Antibody Fv variants against quinol monooxygenase YgiN

The target is quinol monooxygenase YgiN from Bacteroidales, or possibly one domain of it. The site spans a helical surface and neighbouring strands.

Target sequence: MIKIAHITVEPSKLEEYKQILKEEIEASLCLEEGVEVLYAVWDKEHTNRFTILEKYKNQDAYDRHFVSPHLQKYFAQTKDMVLHLEIMDAIPLIDGLRMK

Starting Fv: VH: QVQLQESGPGLVKPSETLSLTCTVSGFPVRKHFWHWVRQAPGKGLEWLGVILGGGVTYYNTPFTSRLTISVDTSKNQFSLKLSSVTAADTAVYYCARLYNNVFDHWGQGTLVTVSS VL: EIVLTQSPDFQSVTPKEKVTITCRASQSYYSYAHWYQQKPDQSPKLLIKHTSTLESGIPSRFSGSGSGTDFTLTINSLEAEDAATYYCQQGSVFRATFGQGTKLEIK

Predicted complex (target, then binder):
Amino acid sequence: MIKIAHITVEPSKLEEYKQILKEEIEASLCLEEGVEVLYAVWDKEHTNRFTILEKYKNQDAYDRHFVSPHLQKYFAQTKDMVLHLEIMDAIPLIDGLRMK
Amino acid sequence: QVQLQESGPGLVKPSETLSLTCTVSGFPVRKHFWHWVRQAPGKGLEWLGVILGGGVTYYNTPFTSRLTISVDTSKNQFSLKLSSVTAADTAVYYCARLYNNVFDHWGQGTLVTVSS
Amino acid sequence: EIVLTQSPDFQSVTPKEKVTITCRASQSYYSYAHWYQQKPDQSPKLLIKHTSTLESGIPSRFSGSGSGTDFTLTINSLEAEDAATYYCQQGSVFRATFGQGTKLEIK
């Protein structure tokens, strides 16, 4: 199960946001076996625009991640920092998405 | 089938609190994003706020001091409270589910009139 | 904040004509726009999701297109039952923005 998240962050809050997102990603990858990929980057020309490639084992793994304490903490901490968030379902070009 | 239905008083006095409940059928309220949207008579749609599955809320800026959205997972419901209402808060209030970035299910809407 | 500006605000049309409604976003934060139909005294109904995907049960005379900041809803061969107000929407899991609406009436 592949998701793509697009996030736009308030520029004055950017450095604080990066730290919070890093902590959430590290907690998710460490604590949740069903969270397989959280690969976050930001645009070099629009440094407040993040893209996260997300991979979950299945719908149940995604549902558990959504209500996890560390993700809920992320939402609470970033509620005044995130201007926009869009999450989309995605289909991999090659069957079986792999990170080498 | 997912169904949403608003309930609550249709008349609220100025300065009091508007309180509405959305009852969700056919889907666990915990699993998605649940929104309130209103529409004043003859006007467009105005987004009020959202509650996420874990209870975190986001409110439209004009309402941050007056709006409370809550969830009751045991009753499969989510609720709206809007304090200190005026005539400007007279509207049809809709609850709606967000799924894959779209509002795919809406309640029927309930008219709330703020009047003395 | 995103502002969605629809055009036109109102249009009176003859059955069987082609109708085009535009939605322009003030910034290009979102990849997609979504379209809703609202008839008098009814809740909004999803027509088009993700810019161009028809929702199940929606007649094929409805179509959507666009990218960037410019999005279009098209009704090919308008039917009398299409008299309604149409809204575009963009947003995130944290907030939503609707266009001001476009009212279509049948002549």
């Amino acid at each position: 199960m592949i998701k793509i998240a697009h996030i736009t962050v308030e520029p004055s809050k950017l450095e604080e946001y990066k730290q919070i997102l890093k902590e959430e990603i590290e907690a998710s990858l460490c604590l949740e076996e069903g969270v397989e990929v959280l690969y976050a980057v930001w645009d070099k020309e629009h440094t407040n625009r993040f893209t996260i490639l997300e991979k979950y084992k299945n719908q149940d793994a995604y549902d558990r991640h959504f209500v996890s304490p560390h993700l809920q903490k992320y939402f609470a901490q970033t509620k005044d920092m995130v201007l926009h968030l869009e999450i989309m379902d995605a289909i991999p070009l090659i069957d079986g998405l792999r990170m080498k | 089938q997912v169904q949403l239905q608003e309930s609550g008083p249709g008349l609220v006095k100025p300065s009091e609190t508007l309180s509405l409940t959305c009852t969700v059928s056919g889907f666990p309220v915990r699993k998605h994003f649940w929104h309130w949207v209103r529409q004043a008579p003859g006007k467009g749609l105005e987004w009020l706020g959202v509650i996420l599955g874990g209870g975190v809320t986001y409110y439209n800026t004009p309402f941050t001091s007056r709006l409370t959205i809550s969830v009751d997972t045991s009753k499969n419901q989510f609720s709206l409270k809007l304090s200190s209402v005026t005539a400007a808060d007279t509207a049809v209030y809709y609850c709606a589910r967000l799924y894959n970035n779209v509002f795919d299910h809406w309640g029927q809407g309930t008219l709330v009139t703020v009047s003395s | 904040e995103i502002v969605l500006t629809q055009s036109p605000d109102f249009q009176s049309v003859t059955p069987k004509e082609k109708v085009t409604i535009t939605c322009r976003a003030s910034q290009s934060y979102y990849s997609y726009a979504h379209w809703y139909q609202q008839k008098p005294d009814q809740s909004p109904k999803l027509l088009i999701k993700h810019t161009s995907t028809l929702e199940s049960g929606i007649p094929s005379r409805f179509s959507g297109s666009g990218s960037g900041t410019d999005f279009t809803l098209t009704i090919n061969s308008l039917e009398a039952e299409d008299a309604a107000t149409y809204y575009c929407q963009q947003g995130s899991v944290f907030r939503a923005t609707f266009g001001q609406g476009t009212k279509l009436e049948i002549k």

Binder residues carry the prefix H: (heavy chain) or L: (light chain), and target residues carry none. Numbering runs sequentially along each chain and follows no antibody scheme. The helical side of the site includes Asp63, Phe66, Phe75, Lys79 and Asp80, and the strand side centres on Leu83 to Asp89. All structures and binding effects described here are computed, and none is measured.

Trial 1 combines H:G54V and H:V56W in CDR-H2, and predicted binding gets worse. In the starting design, H:Gly54 grazes Gln72 and H:Val56 rests against Phe75 and Ala76. The variant cannot be placed reliably on the target, so its contacts are unknown, although two larger side chains may crowd the helix. The start remains the working design.

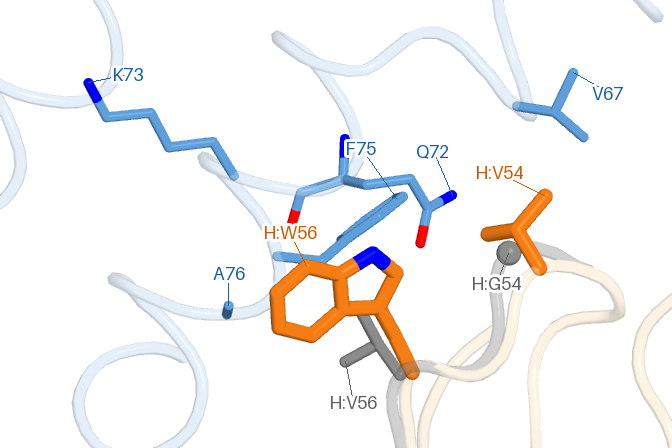
H:G54V and H:V56W laid onto the earlier design's pose, with old side chains gray, new ones orange and target residues, including Gln72, Phe75 and Ala76, blue. Only one of the repeated predictions is pictured each time, with dashes for its possible hydrogen bonds; the description keeps to bonds found in a majority of the models.

Under H:V56W alone, in trial 2, the interaction is predicted to be strongly disfavoured. Again no dependable pose emerges. Tryptophan is therefore harmful by itself, probably because its indole is too large for the space valine occupies beside Phe75 and Ala76.

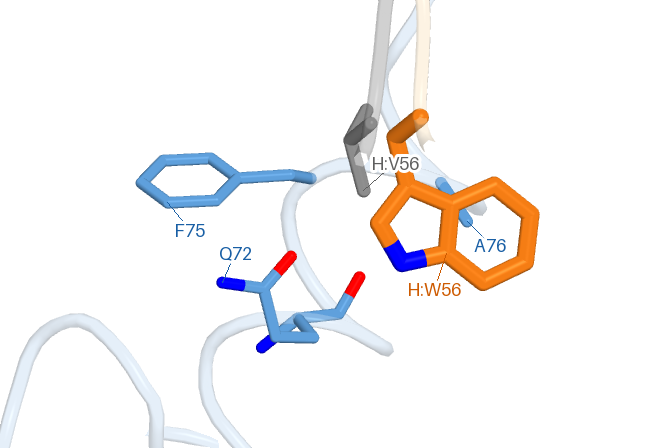
H:V56W with Gln72, Phe75 and Ala76.

In trial 3, the modelled interaction of the L:Y30S, L:V93Y and L:F94R variant gains strength over the working design. In CDR-L1, L:Ser30 hydrogen-bonds to Glu86, where tyrosine lay against His84 and Glu86 and bonded to His84. In CDR-L3, L:Tyr93 keeps valine's packing with Leu85 and Ile87 but loses its backbone hydrogen bond to Leu85. L:Arg94 retains Phe75 and Val82, gives up Leu85 and forms hydrogen bonds with Thr78. No single mutation can be credited, and all three are carried forward.

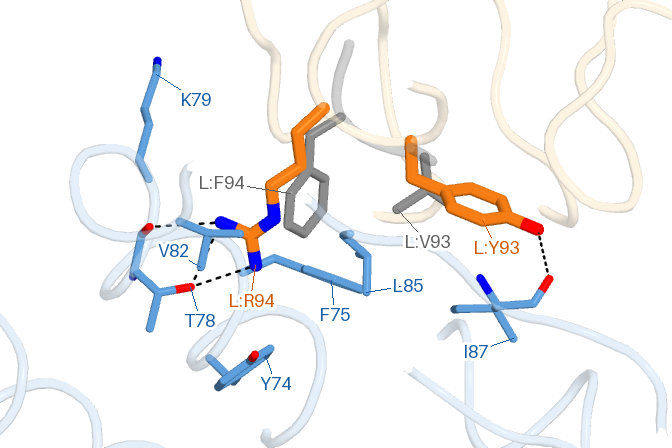
L:F94R and L:V93Y with Phe75, Thr78, Val82, Leu85 and Ile87.

When it comes to H:K31L and L:R94F, in trial 4, predicted binding gets better. In CDR-H1, H:Leu31 gives up lysine's salt bridge with Asp63 but lies against both Asp63 and Phe66. The restored L:Phe94 exchanges the Thr78 hydrogen bonds for contact with Leu85, and H:Phe33 now reaches Phe75. Nonpolar packing plausibly outweighs the lost polar bonds, although the two contributions are not separated. Both mutations are kept.

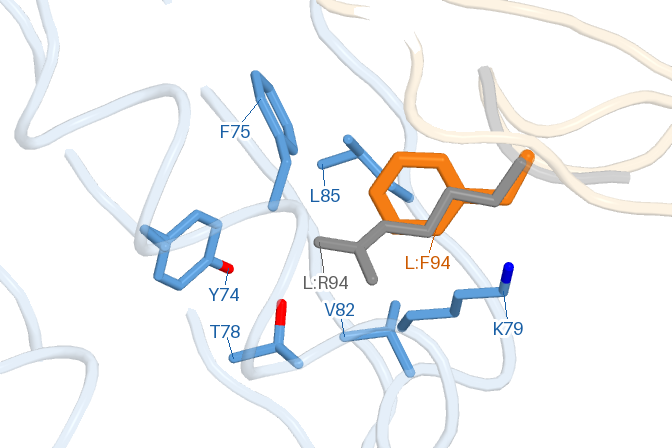
L:R94F with Phe75, Thr78, Val82 and Leu85.

Under H:R30F, H:L31M and H:H32M, in trial 5, the interaction is expected to be disfavoured. H:Phe30 sits against Val67, which arginine only skims, and H:Met32 is as peripheral as the histidine it replaces. H:Met31 keeps Asp63 but loses Phe66, which may be what this CDR-H1 combination costs.

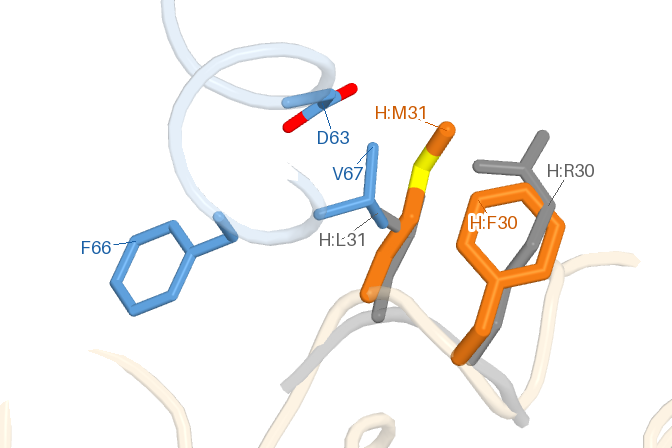
H:L31M and H:R30F with Asp63, Phe66 and Val67.

In trial 6, the computed interaction of the H:Y58K variant gains greatly in strength over the working design. Tyrosine at this CDR-H2 position leans on Lys79, whereas lysine forms a salt bridge with Asp80. L:Phe94 also shifts from Val82 and Leu85 to Lys79. The gain belongs to this one mutation and most likely reflects a flexible, positively charged side chain meeting a carboxylate. H:Lys58 joins the working design.

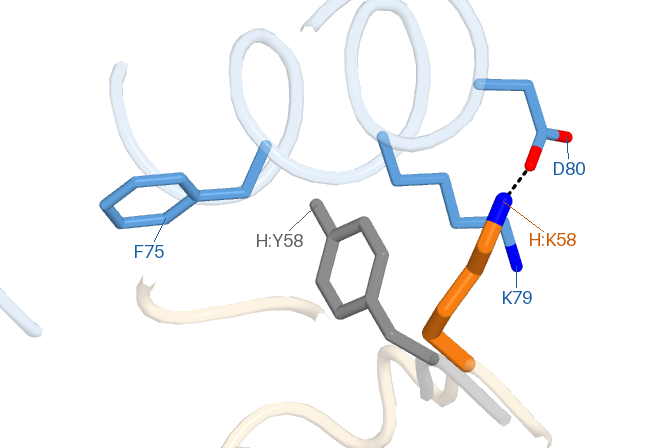
H:Y58K with Phe75, Lys79 and Asp80.

With H:V56T, H:K58Y and L:S28Y, in trial 7, predicted binding gets worse. H:Thr56 contacts Lys79 instead of Phe75 and Ala76, and H:Tyr58 returns to Lys79 at the expense of the Asp80 salt bridge. L:Tyr28, like serine, only brushes Arg49. Given trial 6, the missing salt bridge is a likely cause, while the effects of the other two mutations remain unresolved.

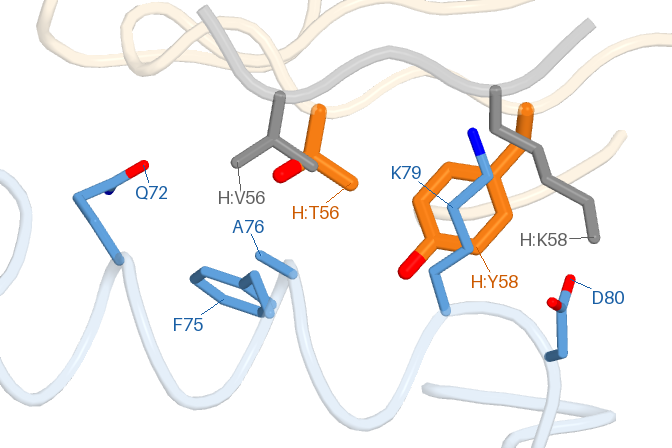
H:V56T and H:K58Y with Phe75, Ala76, Lys79 and Asp80.

Under H:L31I, in trial 8, the modelled interaction is disfavoured. Isoleucine keeps the Asp63 contact but loses Phe66. H:Leu52 also parts from Phe66, and L:His50 from Met88. Since the isomers share size and nonpolar character, shape appears to matter, with leucine's more distant branch point better placed to meet the ring.

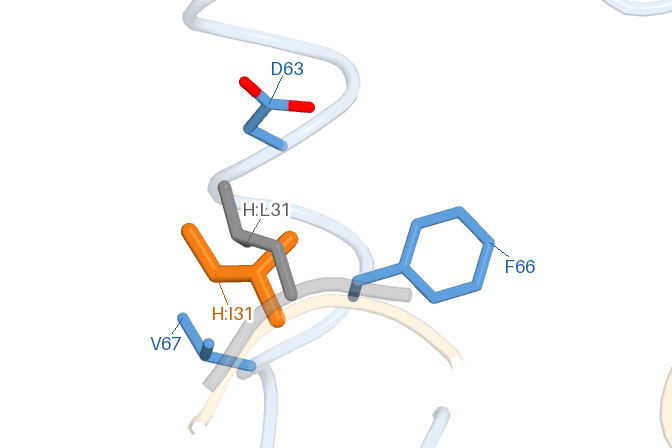
H:L31I with Asp63, Phe66 and Val67.

In trial 9, the predicted interaction of the H:L31S variant loses strength against the working design. Where leucine packs against Asp63 and Phe66, serine makes only glancing contact with Phe66 and Val67. The same H:Leu52 and L:His50 contacts disappear. A small polar side chain seems unable to cover this aromatic patch.

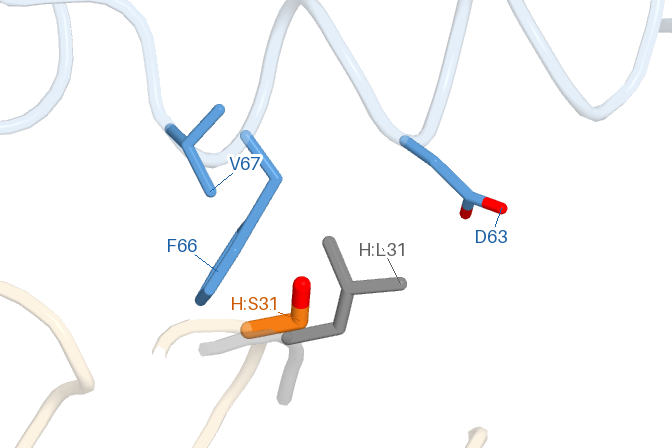
H:L31S with Asp63, Phe66 and Val67.

When it comes to L:Y29R and L:G91N, in trial 10, predicted binding gets much worse. L:Tyr29 in CDR-L1 spans Thr8, Leu83 and His84, of which arginine retains only Leu83. L:Asn91 in CDR-L3 makes a backbone hydrogen bond to His84, which glycine hardly contacts. Further hydrogen bonds form along the strand, but H:Phe33 loses Phe75 and L:Tyr93 loses Ile87. The new bonds apparently fail to repay the lost packing, though neither mutation is tested alone.

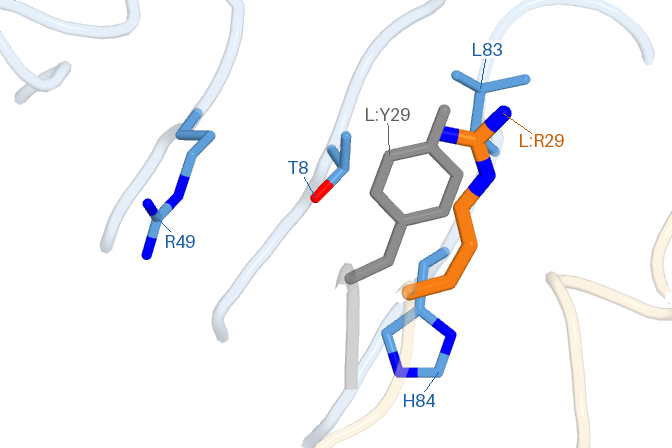
L:Y29R with Thr8, Arg49, Leu83 and His84.

Under H:V56I and L:Y93I, in trial 11, the interaction is predicted to be largely unaffected. H:Ile56 keeps Ala76 and trades Phe75 for Gln72. L:Ile93 keeps Leu85, trades Ile87 for Phe75 and restores the backbone hydrogen bond with Leu85. The two mutations could each be neutral or could offset one another, and neither is kept.

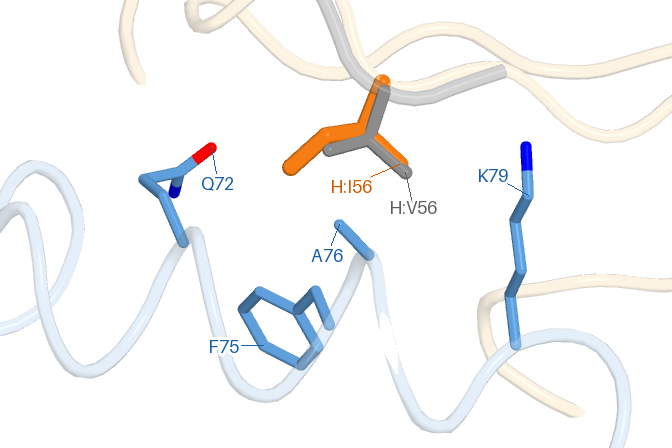
H:V56I with Gln72, Phe75, Ala76 and Lys79.

In trial 12, the computed interaction of the L:Y93I variant roughly keeps the strength of the working design. Isoleucine again gains Phe75 and the Leu85 backbone bond while leaving Ile87. Meanwhile H:Phe33 loses Phe75, L:Ser30 loses His84 and L:Ser31 loses a hydrogen bond to Glu86. These changes appear to balance, and tyrosine stays.

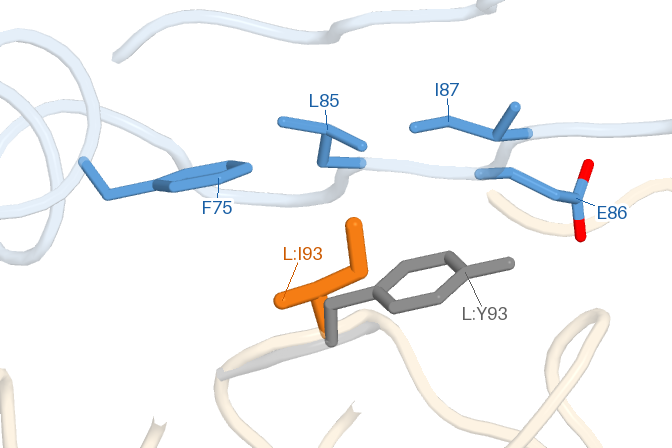
L:Y93I with Phe75, Leu85, Glu86 and Ile87.

With L:Y29R, L:Y32N and L:G91N, in trial 13, predicted binding gets worse. L:Arg29 again holds only Leu83, and L:Asn91 again bonds to His84. L:Asn32 abandons tyrosine's contact with Met88 to hydrogen-bond with Glu86, while L:Ser30 and L:Ser31 each lose a bond to that glutamate. Reduced packing on the strands may account for the decline, but the contacts do not clearly explain why it is milder than in trial 10.

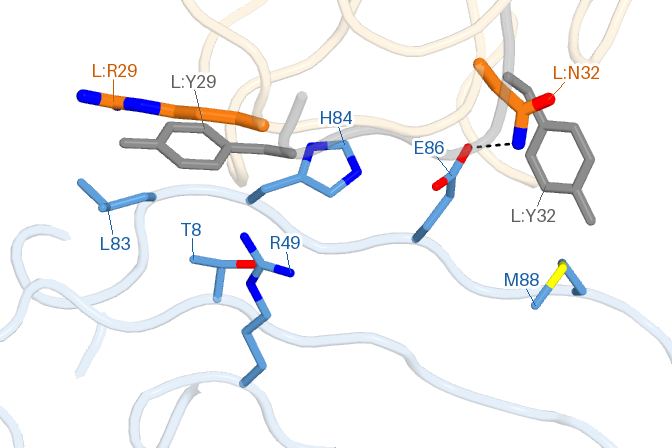
L:Y29R and L:Y32N with Thr8, Leu83, His84, Glu86 and Met88.

Under H:V56I alone, in trial 14, the modelled interaction is essentially unaffected. Isoleucine contacts Gln72 and Ala76 in place of Phe75 and Ala76. The position seems to have room for one extra carbon, though not for tryptophan's rings. Valine is retained.

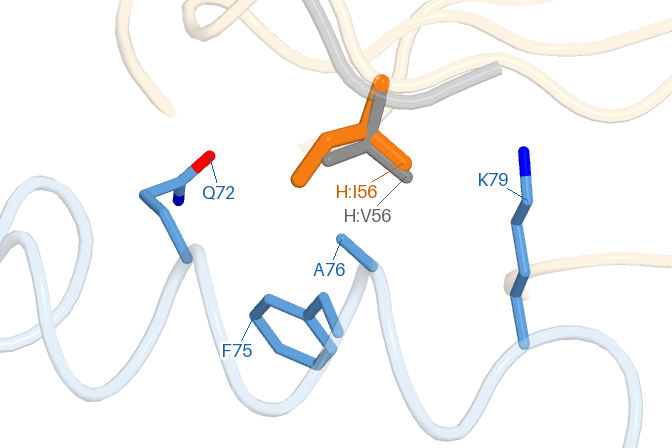
H:V56I beside Gln72, Phe75, Ala76 and Lys79.

In trial 15, the predicted interaction of the L:S92R and L:F94Y variant loses a great deal of strength against the working design. L:Ser92 scarcely reaches Leu85, whereas arginine lies against His84 and bonds to the Leu83 backbone. L:Tyr94 keeps Phe75 and Lys79 and adds Val82 and Leu85. Elsewhere, H:Leu52 loses Phe66 and L:Ser31 loses a bond to Glu86. The contacts do not readily explain so large a drop, although burying a charge or a hydroxyl near nonpolar residues may be costly.

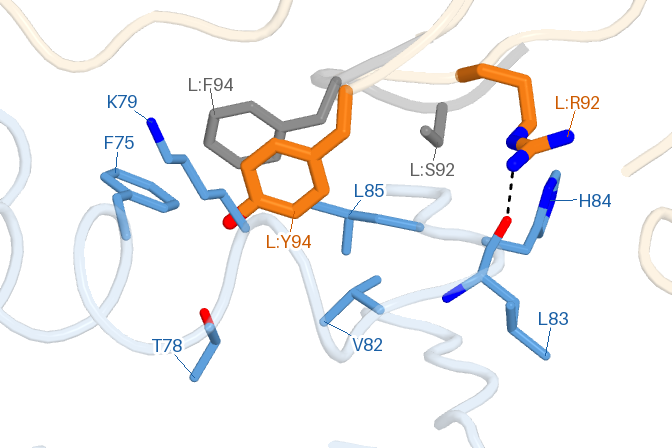
L:F94Y and L:S92R with Phe75, Lys79, Val82, Leu83, His84 and Leu85.

The best design overall is the one from trial 6. It differs from the start by H:K31L, H:Y58K, L:Y30S and L:V93Y, is predicted to bind far better, and has a confidently modelled interface.

Final Fv: VH: QVQLQESGPGLVKPSETLSLTCTVSGFPVRLHFWHWVRQAPGKGLEWLGVILGGGVTKYNTPFTSRLTISVDTSKNQFSLKLSSVTAADTAVYYCARLYNNVFDHWGQGTLVTVSS VL: EIVLTQSPDFQSVTPKEKVTITCRASQSYSSYAHWYQQKPDQSPKLLIKHTSTLESGIPSRFSGSGSGTDFTLTINSLEAEDAATYYCQQGSYFRATFGQGTKLEIK

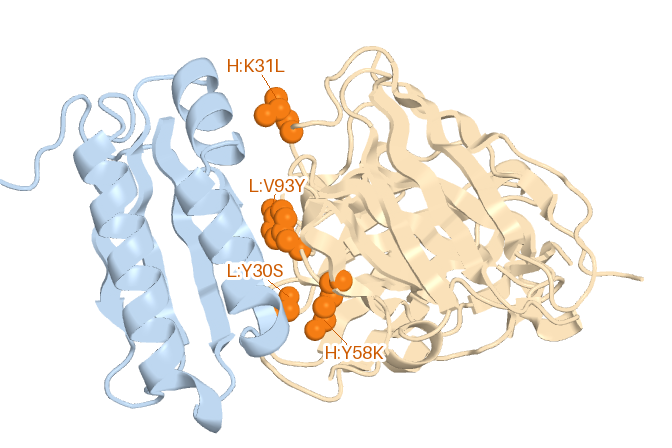
The whole final complex, with the target pale blue, the binder pale orange and the side chains that differ from the start as orange spheres.

On the helical side, the predictions favour nonpolar packing flanked by a salt bridge. The best-supported choices are H:Lys58, which pairs with Asp80, and H:Leu31, which reaches Phe66 better than isoleucine or serine. H:Phe33 and H:Leu52 cover Phe66 and Phe75, while H:56 suits a compact aliphatic residue, valine or isoleucine, and not tryptophan.

Along the strands, the favoured design places L:Tyr29 over Thr8, Leu83 and His84, and L:Tyr32 on Met88. Small polar residues supply hydrogen bonds, L:Ser30 and L:Ser31 to Glu86, H:Asn100 to Asp89 and H:Asn101 to the Ile87 backbone. Either tyrosine or isoleucine serves at L:93 against Leu85, with L:Phe94 alongside on Phe75. On evidence from combined mutations only, the predictions advise against replacing the CDR-L1 tyrosines at L:29 and L:32 with polar residues while enlarging L:Gly91, and against pairing arginine at L:92 with tyrosine at L:94.